# A nanobody against an IclR family regulator from Kocuria

Let's begin with a methionine. It sat on a helix of our target, an IclR family transcriptional regulator from Kocuria, in a hydrophobic patch bordered by charged side chains. Our binder was a nanobody, numbered here sequentially along its chain. Every structure and binding outcome I'll describe was computed, and none was measured.

The target: MQNQDLERKPAYSLQSVDNVLRLLQMLRDSGGVRLKDVAQELGVAPSTAHRLLSMLVYRGFAVQDDSRRYLAGPGLGVSVPETGSHSRLRALVQPYLELLSERTHETTNLMVRVGTTVRFLSSVEGAGLLKVGDRRGAVLPAAATSAGKILLSYLSEEDLVRLYRTSSARTVGEYLDEADFRSFVRSLAMIRSVGLAFNREEAERGVSAVACAVRDPQGRALAALSVSVPAQRGAVIEDPSVVRALREVCREIEGEIAAELESGEPRRDGR

The starting nanobody: EVQLVESGGGLVQAGGSLRLSCVASGITLSRPMMAWYRQPPGNERDWVATILLAEQYYADSVKGRFTVSRDNAKNTLYLQMNSLEPEDTATYYCWDDSRKIWGQGTLVTVSS

That methionine was the target's M190, with V194 and F198 nearby and R186, R200, E238 and R247 among the charges. Each candidate was built from the best design so far, which I'll call the reference, and compared with it.

## Y57L

The predicted effect of Y57L, in CDR2, was detrimental. Tyrosine had rested against the target's V194 and hydrogen-bonded to R247. Leucine kept the hydrophobic contact but had no hydroxyl for the arginine, which probably explained the loss.

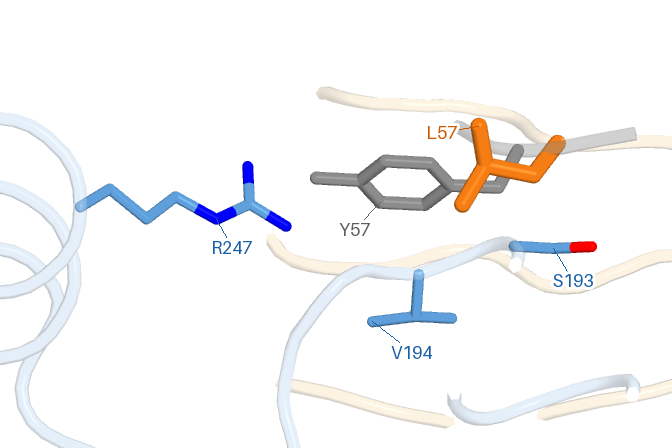
Y57L near the target's S193, V194 and R247, with the old side chain gray, the new one orange and target residues blue. Throughout, dashed lines are the polar contacts of just the one model drawn; the text counts only contacts that most of the models share.

## P32N

Next came P32N in CDR1, with no real change in predicted binding. Proline had leaned on the target's E238, while asparagine found no lasting partner. That contact seemed dispensable.

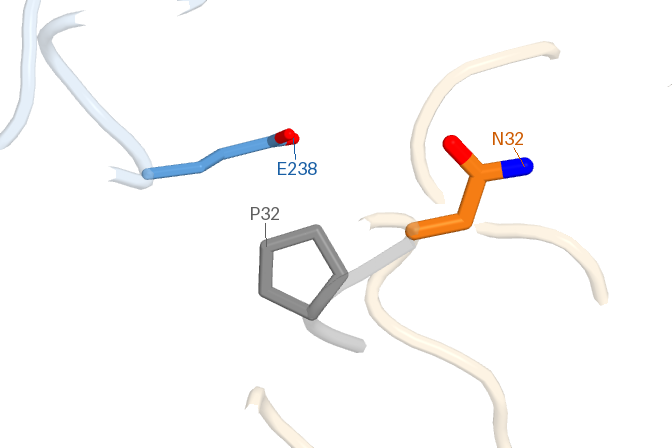
P32N beside the target's E238.

## L52N

L52N, in CDR2, likely made a looser binder. Leucine had only grazed the target's V194, L196, F198 and R247; asparagine brushed just L196 and F198. Elsewhere, the binder's L53 lost V243 and its S98 lost a hydrogen bond to E238. Perhaps leucine helped position its neighbors.

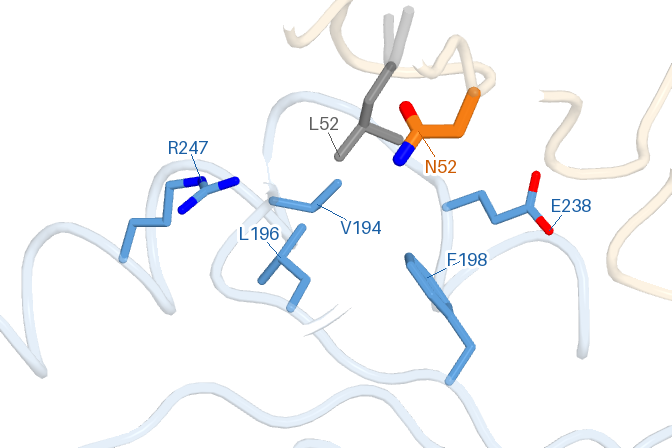
L52N among the target's V194, L196, F198, E238 and R247.

## P32R and T50N

Versus the reference, the candidate with P32R in CDR1 and T50N in CDR2 was predicted to bind far worse. Proline had touched the target's E238, and threonine its V194. The new complex could not be modelled reliably, and I can't separate the two changes.

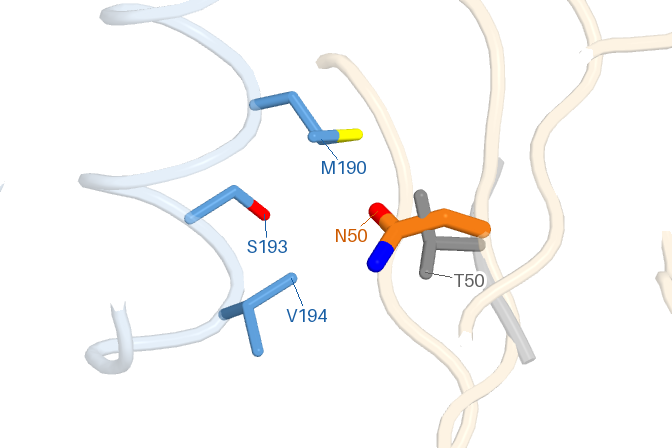
T50N near the target's M190, S193 and V194.

## D97F

The effect of D97F, in CDR3, was computed to be unfavorable. Aspartate had formed a salt bridge with the target's R200, whereas phenylalanine lay against M190. The added hydrophobic contact apparently couldn't replace a polar partner for the arginine.

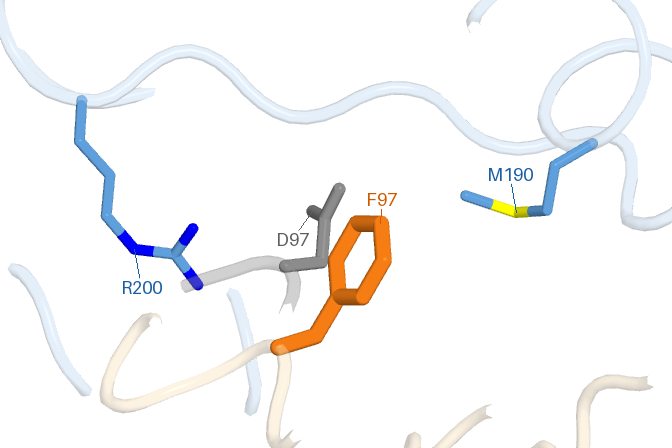
D97F with the target's M190 and R200.

## P32D

With P32D, back in CDR1, predicted binding stayed about level. Aspartate replaced proline's contact with a negative charge near the target's E238. You might expect a penalty, but the binder's R31 gained a salt bridge to D239, and its S98 a backbone hydrogen bond to R200, possibly compensating.

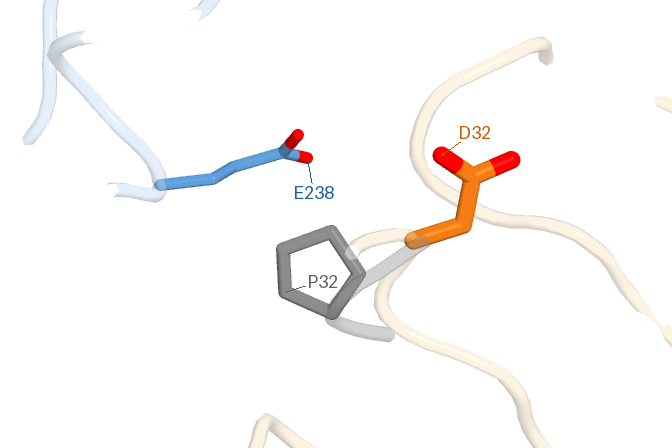
P32D next to the target's E238.

## R31I

R31I, also in CDR1, likely left binding neither tighter nor looser. Arginine's salt bridge to the target's E238 disappeared, and isoleucine made no steady contact. Either that bridge mattered little, or its loss was offset as the binder's K100 left the like-charged K149. Our reference was still the starting design.

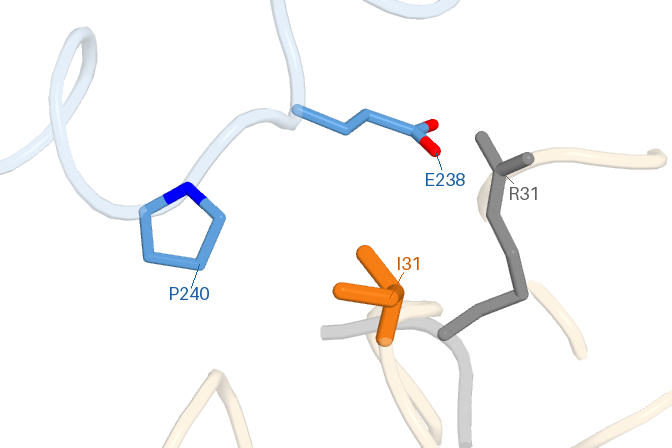
R31I near the target's E238 and P240, with the old binder laid onto the new pose.

## L53H and D97N

Versus the reference, L53H in CDR2 together with D97N in CDR3 was predicted to bind better. Leucine had touched the target's P240 and V243; histidine kept P240 and hydrogen-bonded to the backbone of E238. At 97, the salt bridge with R200 gave way to a backbone hydrogen bond.

The binder's framework also gained contacts, D46 pairing with R186 and W47 reaching A189. Neither change was tried alone, so the credit went to the pair, and both entered the reference.

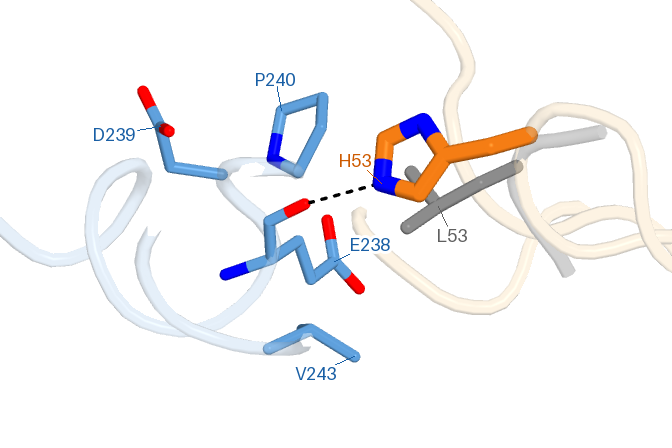
L53H with the target's E238, D239, P240 and V243.

## K100N

The modelled effect of K100N, in CDR3, was favorable. In the reference, lysine had a salt bridge with the target's E202; asparagine merely skimmed R200. Meanwhile the binder's E44 paired with R182, and its W95 met M190. Removing a positive charge near R200 may have let the nanobody settle better. This change was carried forward.

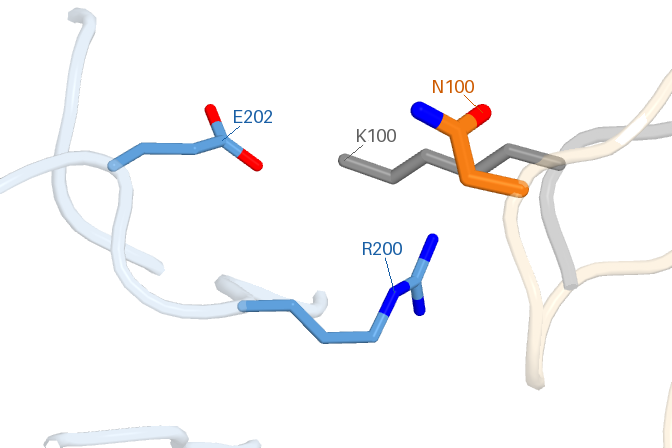
K100N near the target's R200 and E202.

## N97F

N97F, in CDR3, was a step back in predicted binding. By now asparagine was hydrogen-bonding to both R200 and E238 on the target. Phenylalanine pressed against those residues and F198, but its ring could not supply such bonds. Again, this position seemed to need polarity.

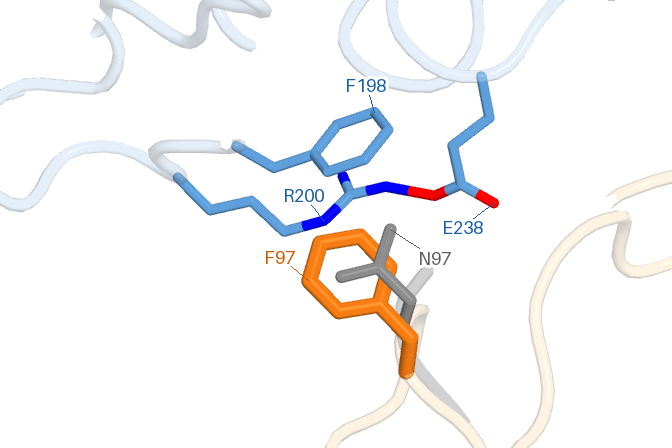
N97F among the target's F198, R200 and E238.

## T50Y

T50Y, in CDR2, likely made a far looser binder. Threonine had nestled against the target's M190 and V194, and with tyrosine no trustworthy arrangement emerged. My inference is that this spot suited a small side chain and lacked room for a ring.

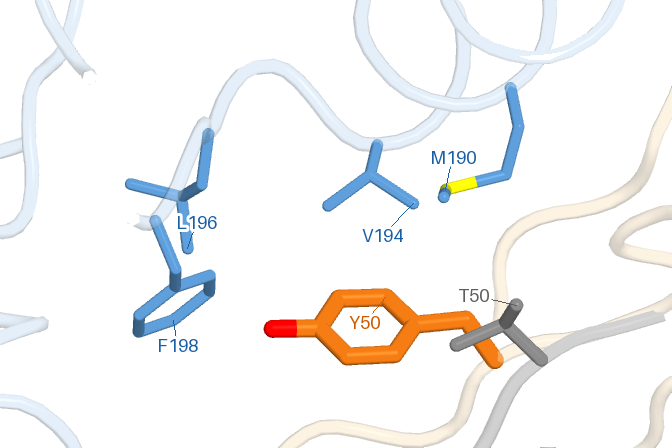
T50Y near the target's M190, V194, L196 and F198.

## L52V and S98F

Versus the reference, L52V in CDR2 with S98F in CDR3 was expected to bind much worse. Valine kept only a glancing touch on the target's V194, losing L196 and R247. Serine's hydrogen bond to E238 gave way to phenylalanine lying against A235 and E238, with a backbone hydrogen bond to R200. The binder's E44 also lost R182. Either change could have been responsible.

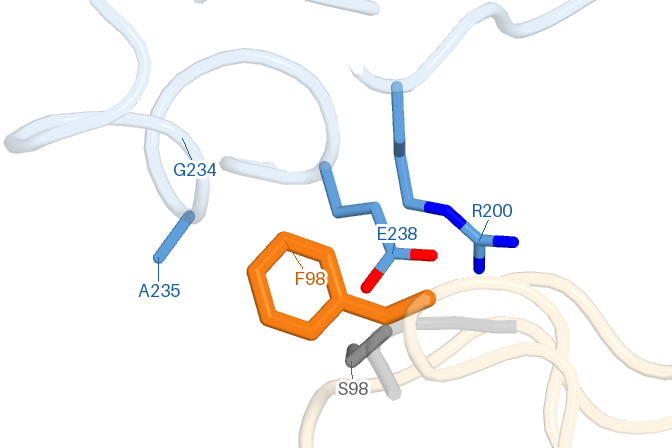
S98F with the target's R200, G234, A235 and E238.

## L52W and N97M

The predicted effect of L52W in CDR2 plus N97M in CDR3 was strongly detrimental. Tryptophan added bulk where leucine had lightly touched the target, and methionine removed the amide that suited the target's R200 and E238. Both were plausible causes, but the modelled complex was too uncertain to read.

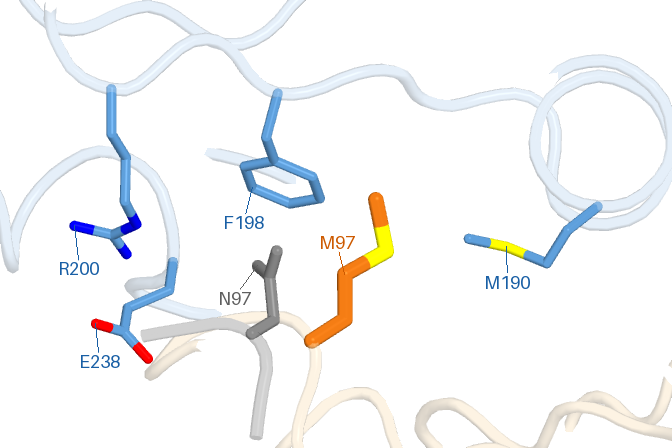
N97M near the target's M190, F198, R200 and E238.

## Y57R

Y57R, in CDR2, brought a large fall in predicted binding. Tyrosine had covered the target's S193 and V194 while bonding to R247. Arginine yielded no dependable placement of the binder. Like leucine, it lacked the ring and hydroxyl, and it may also have repelled R247.

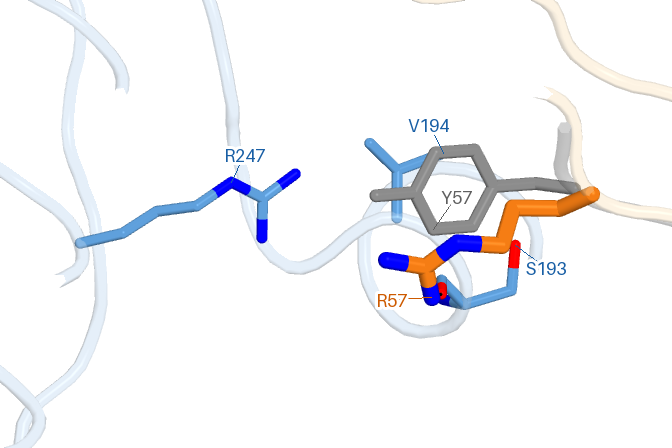
Y57R with the target's S193, V194 and R247.

## L52V and N100V

L52V in CDR2 with N100V in CDR3 likely loosened binding greatly. Both original residues had only brushed the target, asparagine at R200, so their contacts did not explain it, and the new complex was unreliable. Every candidate that altered L52 fared worse, though only L52N isolated that position.

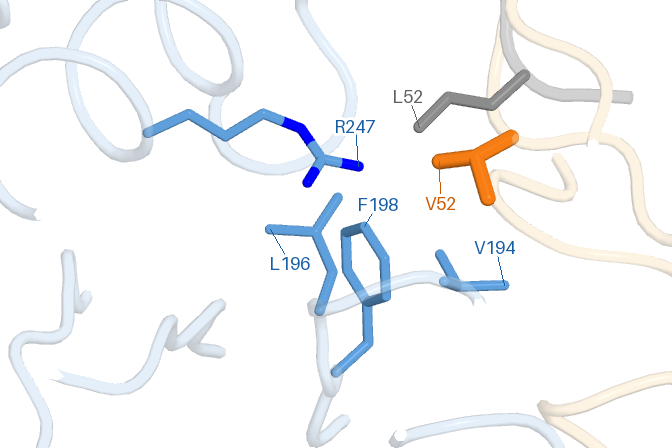
L52V near the target's V194, L196, F198 and R247.

## A54D

Versus the reference, A54D in CDR2 was predicted to bind better, and it was kept. Neither alanine nor aspartate held a steady contact with the target, and the binder's E44 even lost its salt bridge to R186. The contacts did not account for this gain.

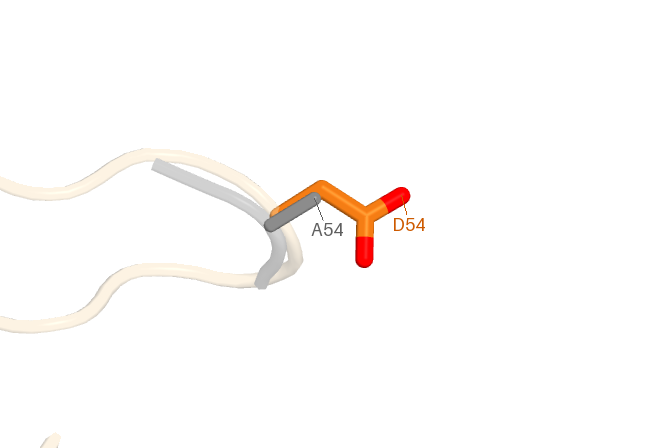
A54D, with no target residue close enough to be drawn.

## What this target wants

The best design carried L53H, A54D, D97N and K100N. It was predicted to bind far better than the start, with a confidently modelled interface.

Its sequence: EVQLVESGGGLVQAGGSLRLSCVASGITLSRPMMAWYRQPPGNERDWVATILHDEQYYADSVKGRFTVSRDNAKNTLYLQMNSLEPEDTATYYCWDNSRNIWGQGTLVTVSS

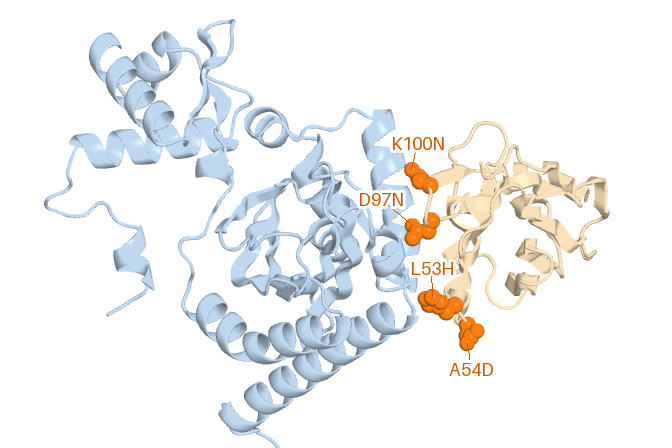
The final complex, with the target pale blue, the binder pale orange and side chains that differ from the start as orange spheres.

So what did the predictions favor? At the center, the binder's M33, W47, T50 and W95 covered the hydrophobic patch around the target's M190, with a small threonine at 50 and leucine retained at 52. Around that center came polar partners: E44 and D46 for the target's R182 and R186, E55 and Y57 for R247, and N97 and S98 for R200 and E238. Histidine at 53, introduced alongside N97, reached the backbone of E238.

The predictions also favored asparagine over lysine at 100 and aspartate over alanine at 54, while 31 and 32 tolerated the single changes tried. They argued against a large ring at 50, a hydrophobic side chain at 97, and giving up either L52 or Y57.